# Mutating a Nanobody Against a YlbF Family Regulator

Target, a YlbF family regulator: MSVEQASPDEQAAIEDLGRELGERIAQTQEYERFETAREAVQRDEEVQAKIDEFEQLRAEFMQARETGQATNSGLQKVQEAQDELHSMPVMSEFLDAQDDLTDTLEAVNEAISEPLAVDFGGEAGGCCQD

Starting nanobody, numbered sequentially: QVQLVESGGGVVQAGGSLRLSCAASGSIFSIDVMAWYRQAPGNVRRLVAAIHRDDTDTNYEDSVRGRFTISRDNAENTVSLQMNSLKPEDTAIYYCNVIQLPPRGEYKRNSWGQGTQVTVSS

Here is the predicted structure of the unmutated complex.
Amino acid sequence: MSVEQASPDEQAAIEDLGRELGERIAQTQEYERFETAREAVQRDEEVQAKIDEFEQLRAEFMQARETGQATNSGLQKVQEAQDELHSMPVMSEFLDAQDDLTDTLEAVNEAISEPLAVDFGGEAGGCCQD
Amino acid sequence: QVQLVESGGGVVQAGGSLRLSCAASGSIFSIDVMAWYRQAPGNVRRLVAAIHRDDTDTNYEDSVRGRFTISRDNAENTVSLQMNSLKPEDTAIYYCNVIQLPPRGEYKRNSWGQGTQVTVSS
């Protein structure tokens, strides 16, 4: 069987299948739950204020680390702020929905990767994921 | 999700030593900090020691400095706590935890394991 280099039409067909897959994922209950939860986080003023508090503490800790001034107290404050944020009901629902969606996406990645000699998510979806 | 499994706890006489170990596995964005915490009965969970991705960048609670040594194996995503010169005051449930530092605007649940009991008898 002759091996022919991929043409633009073959690449476009593969991209069309990828887009169809994305559309199907967007129709799952896991994705809809995640999007609903994400919108709830975005519109909740109390959660947004707590996010800002956590992000500021994290940034201060990272700065302290870069200058050799990081302390156990600073790290514990970041951990406590994260725990407080994650315990808020709206945020907790978002994290649960994110977990469920992640499980679905990992299963899809495994299915795509099975006929390949590579982990699809590791090559196409970004670096540094297992 | 990150899964954490602590081990190495037990009962030891004052002055003795124990080595705790914790393995992190699962789907993770990036582990920047691995840390040990402890919780004595009736108290809040408090940081004991932390080690950053650069394994020479460590932090210790004052009461354990010089007695405890934290180390990590980045290839295995494990963290260890060597505890020497143990005192009854070190009696607690010891937990490991990780801090993932995803890009701003992303959030990852910070998970806790079941912990491992350390009991120091006098």

All structures and binding effects are predictions from modelled interfaces, not measurements.

## Step 1: N110S

The binder is altered by N110S in CDR3, and its predicted grip stays about the same. Neither version adopts a reliable pose, so contacts offer no explanation. The starting design remains the parent.

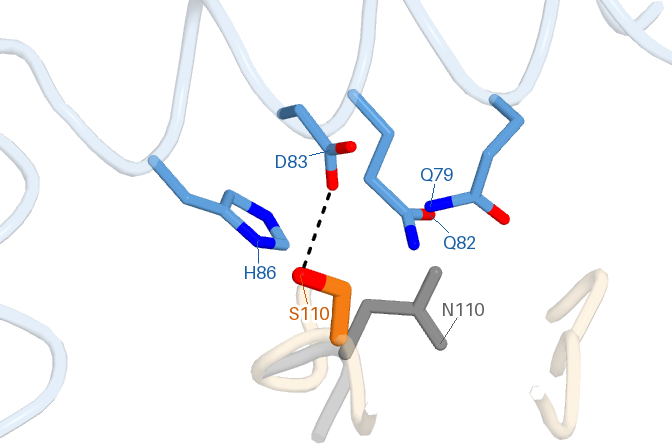
N110S near target Gln79, Gln82, Asp83 and His86, with the old side chain gray, the new orange and target residues blue. Throughout, dashed lines are the polar contacts of just the one model drawn; some don't hold up in repeat predictions, and the text doesn't count them.

## Step 2: Q100R

Against the parent, Q100R is predicted to improve binding, and it is carried forward. The nanobody now has a defined pose, although Arg100 in CDR3 only grazes target Phe54 and Gln82, too little to explain the gain.

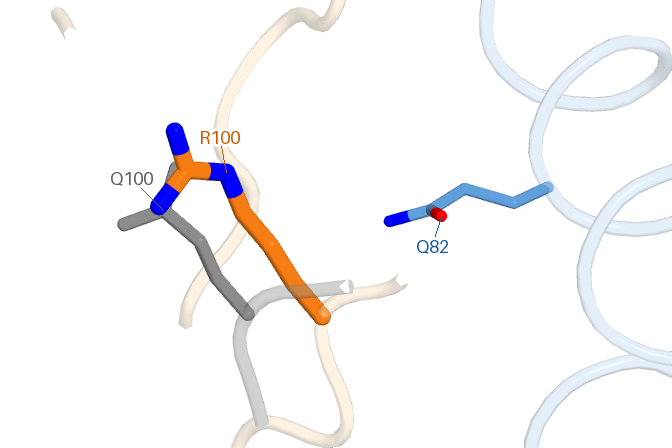
Q100R beside target Gln82.

## Step 3: H52R, D54Q, N59Q

With H52R, D54Q and N59Q in CDR2, predicted binding comes out weaker. In the parent, His52 rests against target Phe61 and hydrogen-bonds to target Arg65, Asp54 forms a salt bridge with that arginine, and Asn59 bonds to the target's Ala70 backbone. The variant has no reliable pose. Adding a positive charge and removing a negative one beside Arg65 may be responsible, but no mutation is isolated.

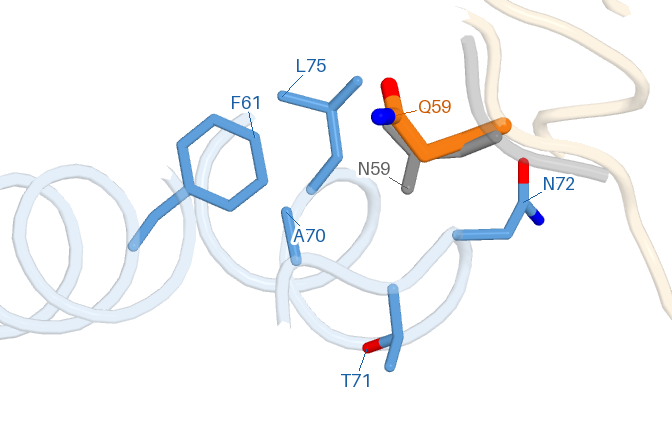
N59Q near target Phe61, Ala70 and Asn72.

## Step 4: I99H

Evaluated next, I99H is predicted to bind more weakly than the parent. Ile99 in CDR3 lies against target Leu75 and Gln79, and with histidine the pose becomes uncertain. A polar ring probably suits this helical surface less well than an aliphatic side chain.

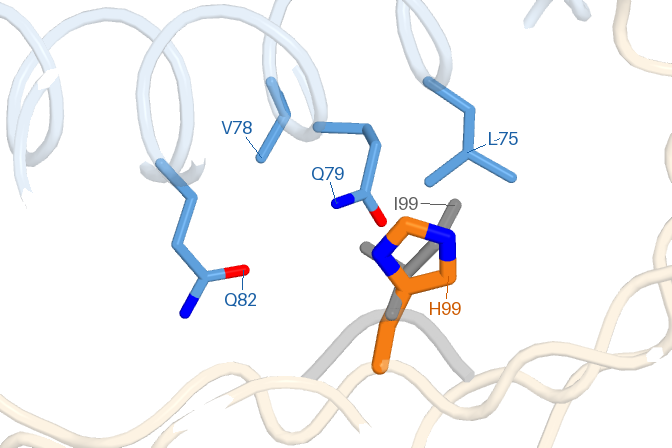
I99H near target Leu75, Val78 and Gln79.

## Step 5: D57E, G105N

The D57E, G105N variant looks like a worse binder in the model. The parent's Asp57 pairs with target Arg65, while its Gly105 brushes target Glu55. The variant has no dependable pose, perhaps because the longer acid fits poorly or CDR3 needs glycine's flexibility.

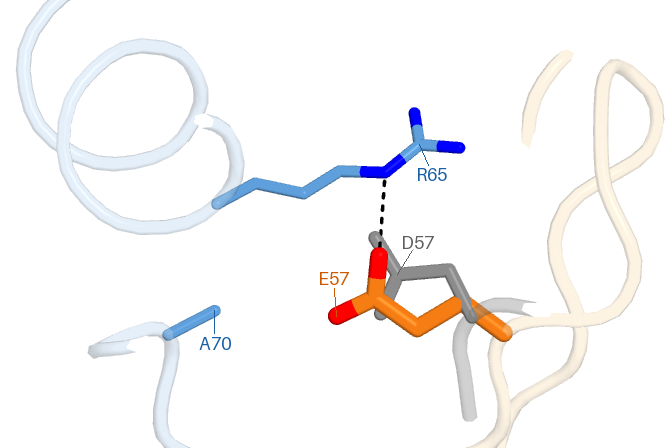
D57E near target Arg65 and Ala70.

## Step 6: R53E, L101E, P102E

For R53E, L101E and P102E, the prediction is little change, so the parent stays. Binder position 53 loses a marginal contact with target Arg65. Glu101 still meets target Arg58 but gives up leucine's contacts with Phe61 and Met62. Position 102 trades target Phe54 and Arg58 for hydrogen bonds to Gln82 and His86, and binder Asp32 gains a salt bridge to Arg58. Polar gains may offset hydrophobic losses.

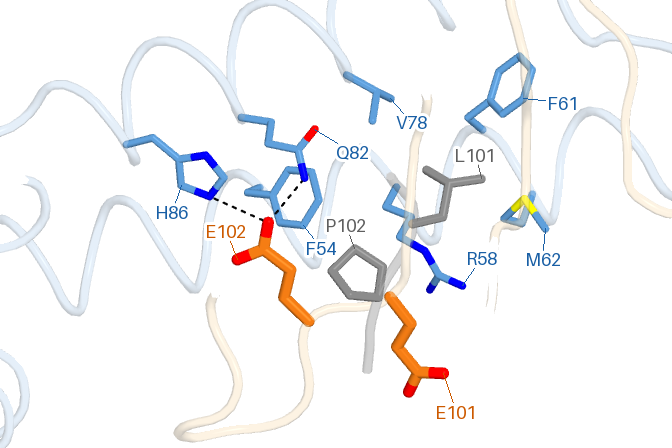
P102E and L101E near target Arg58, Phe61, Gln82 and His86.

## Step 7: R109W

R109W alters CDR3 and leaves the predicted grip about as it was, so it is not kept. Arg109 forms salt bridges with target Asp96 and Asp99. Tryptophan instead lies against target Leu75 and Gln79 in a shifted pose, suggesting a different arrangement of similar merit.

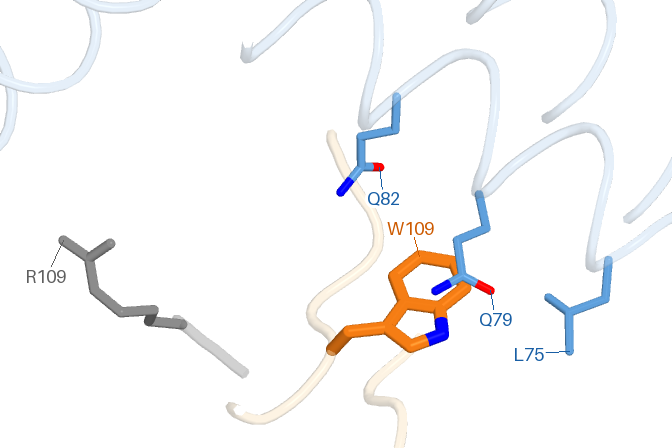
R109W near target Leu75, Gln79 and Gln82, with the old binder laid onto the new pose.

## Step 8: R53S, N110S

Against the parent, R53S with N110S is predicted to make a better binder, and both are kept. Binder Asn110 only skims the target, whereas Ser110 sits against its Gln82 and hydrogen-bonds to its Asp83. Ser53 makes no steady contact, but removing arginine near target Arg65 may help binder Asp55 form its new salt bridge there. N110S alone made little difference in the starting design, and here the contributions cannot be separated.

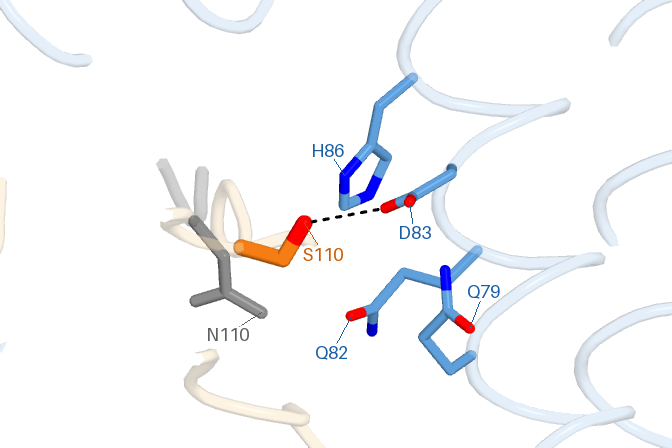
N110S near target Gln82 and Asp83.

## Step 9: T56S

With T56S, computed binding comes out stronger, giving a new parent. Neither residue at this CDR2 position touches the target steadily, so contacts do not explain the gain.

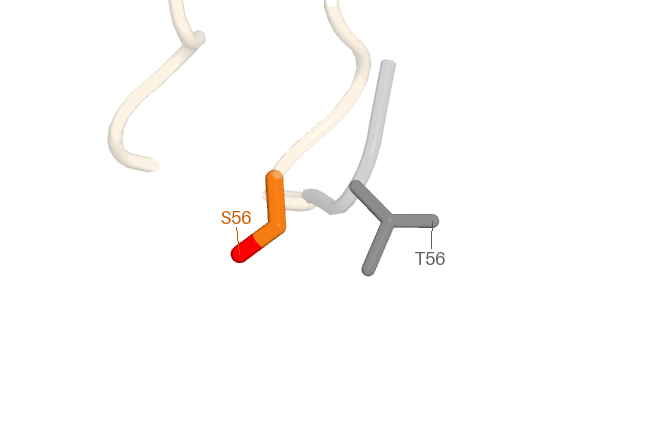
T56S, with no target residue close enough to draw.

## Step 10: N59H, P103V, R104W

Evaluated together, N59H, P103V and R104W give far weaker predicted binding. Binder positions 59 and 103 touch the target only lightly, before and after. Arg104 pairs with target Asp52 and leans on Glu55, whereas tryptophan finds no steady partner. Losing that charge, or proline's restraint on CDR3, could contribute.

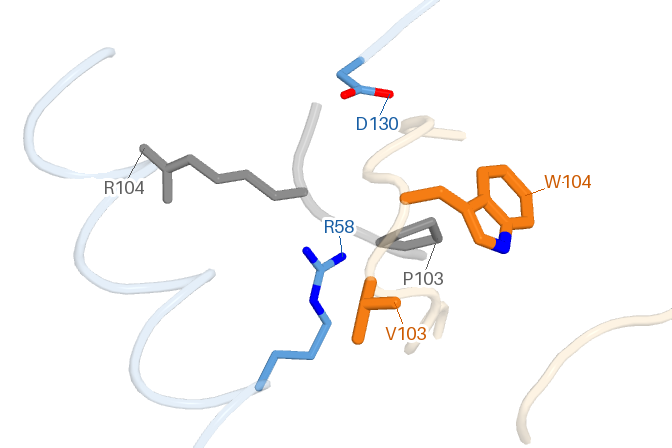
R104W and P103V with target Arg58 and Asp130, the old binder laid onto the new pose.

## Step 11: F29R, Y107S

The F29R, Y107S variant looks like a poorer binder in the model. In CDR1, Phe29 rests on target Asp130, which arginine hardly reaches. In CDR3, Tyr107 covers target Ile51, Met91 and Phe94, while serine bonds to Gln82 instead. Uncovering this hydrophobic patch is a plausible cost, though either mutation may matter.

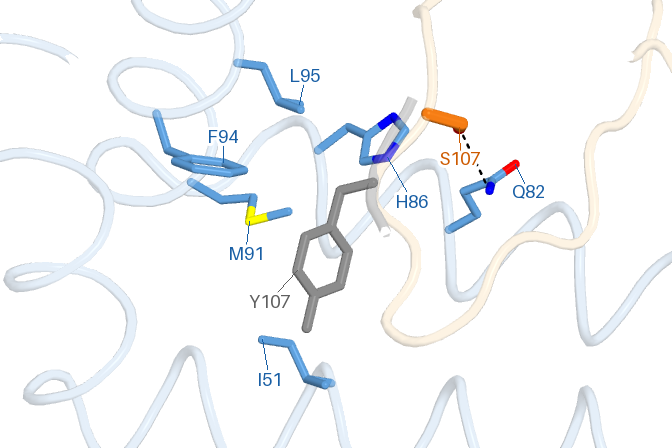
Y107S near target Ile51, Gln82, Met91 and Phe94.

## Step 12: I31L, H52M, P102G

For I31L, H52M and P102G, the prediction is enhanced binding, and all are carried forward. Leu31 in CDR1 reaches target Met62, where isoleucine had no steady contact. Binder Met52 stays against target Arg65 without histidine's hydrogen bond, and Gly102 loses a backbone bond to target Arg58. Binder Leu101 also gains contact with Met62, so better burial of that methionine may outweigh the losses.

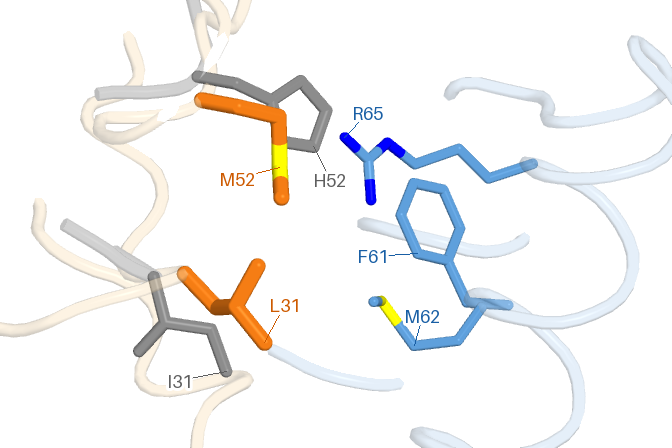
H52M and I31L near target Phe61, Met62 and Arg65.

## Step 13: D55P, S56T, R100Q

The binder is altered by D55P, S56T and R100Q, and its predicted grip loosens. Pro55 forfeits the salt bridge to target Arg65. Position 56 still lacks steady contact, and Gln100 keeps the backbone bond to target Gln82. However, both reversions undo earlier gains, so the salt bridge need not be the whole cause.

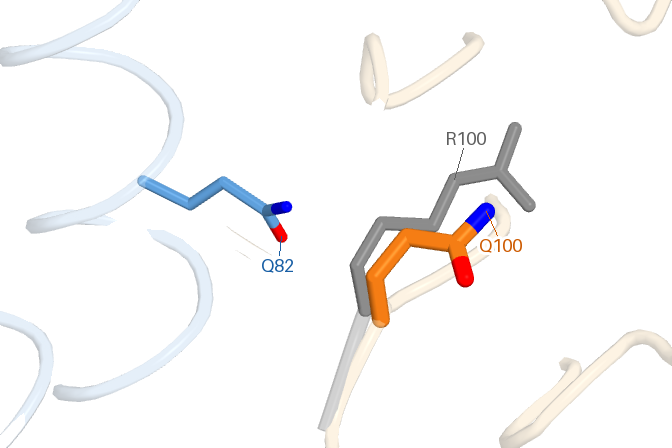
R100Q beside target Gln82.

## Step 14: R104N

Against the parent, R104N is predicted to leave binding about unchanged, and it is not adopted. In this parent Arg104 merely brushes target Asp130, and asparagine is similarly peripheral, so there appears to be little to lose.

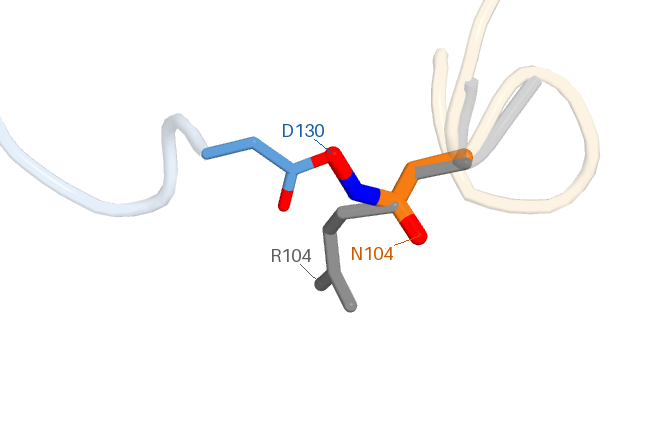
R104N near target Asp130.

## Step 15: D55Y, V98N, E106Y

With D55Y, V98N and E106Y, predicted binding comes out far weaker. Neither tyrosine makes steady contact. The binder loses Asp55's salt bridge to target Arg65, along with Glu106's contacts with target Ile51, Phe54 and His86. Backbone bonds from binder positions 98 and 100 to target Gln82 also vanish, suggesting that CDR3 is unseated.

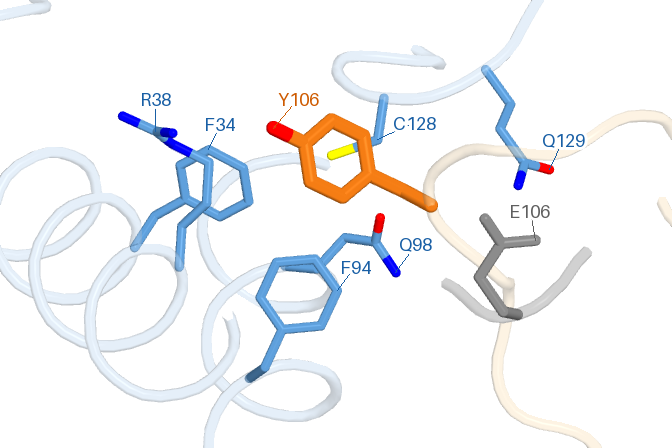
E106Y with target Phe34, Arg38, Phe94 and Gln98, the old binder laid onto the new pose.

## Step 16: N97G, L101I, S110T

Evaluated as a set, N97G, L101I and S110T roughly match the parent's predicted binding and are not kept. Gly97 sheds only faint contacts, and Thr110 preserves serine's hydrogen bond to target Gln82. Ile101 retains target Phe61 but loses Met62 and Val78. New backbone bonds from binder Gly105 and Lys108 to Gln82 may compensate.

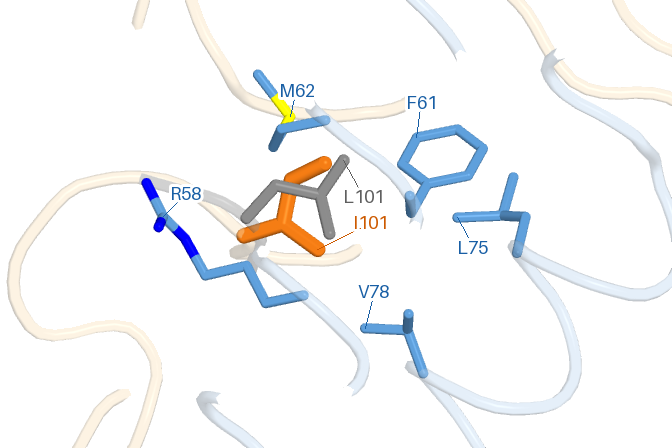
L101I near target Phe61, Met62 and Val78.

## Step 17: I99V, L101F

The I99V, L101F variant looks worse than the parent in modelled binding. The shorter Val99 no longer reaches target Leu75. Phe101 does, but loses leucine's backbone bond to target Arg58, and binder Asp55 parts from target Arg65. Redistributing hydrophobic bulk may disturb the fit.

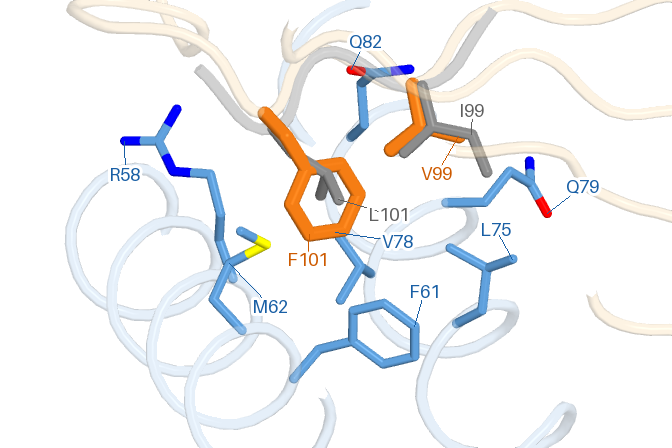
L101F and I99V near target Arg58, Phe61, Leu75 and Val78.

## The resulting design

The best design comes from step 12 and is predicted to bind far better than the start, with a confidently modelled interface. It carries I31L, H52M, R53S, T56S, Q100R, P102G and N110S.

Final sequence: QVQLVESGGGVVQAGGSLRLSCAASGSIFSLDVMAWYRQAPGNVRRLVAAIMSDDSDTNYEDSVRGRFTISRDNAENTVSLQMNSLKPEDTAIYYCNVIRLGPRGEYKRSSWGQGTQVTVSS

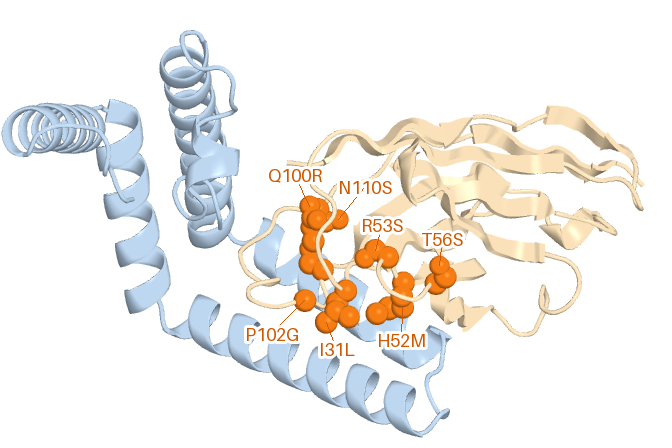
The final complex, with the target pale blue, the binder pale orange and mutated side chains as orange spheres.

## What this target wants

The predictions favor aliphatic side chains at binder positions 31, 99 and 101, covering target Phe61, Met62, Leu75 and Val78, and an aromatic Tyr107 over target Ile51, Met91 and Phe94.

Around these patches they favor complementary polar groups: binder Asp55 and Asp57 facing target Arg65, Arg109 facing target Asp96 and Asp99, and a small hydroxyl residue at 110 joining the CDR3 backbone in bonding to target Gln82. Binder Ser56 and Arg100 each improve predicted binding as single mutations, for reasons the contacts leave unclear.

The predictions disfavor histidine at binder position 99. Less certainly, because the mutations came in groups, they argue against removing CDR2 acids, shrinking Tyr107, or placing large aromatics at 104 and 106.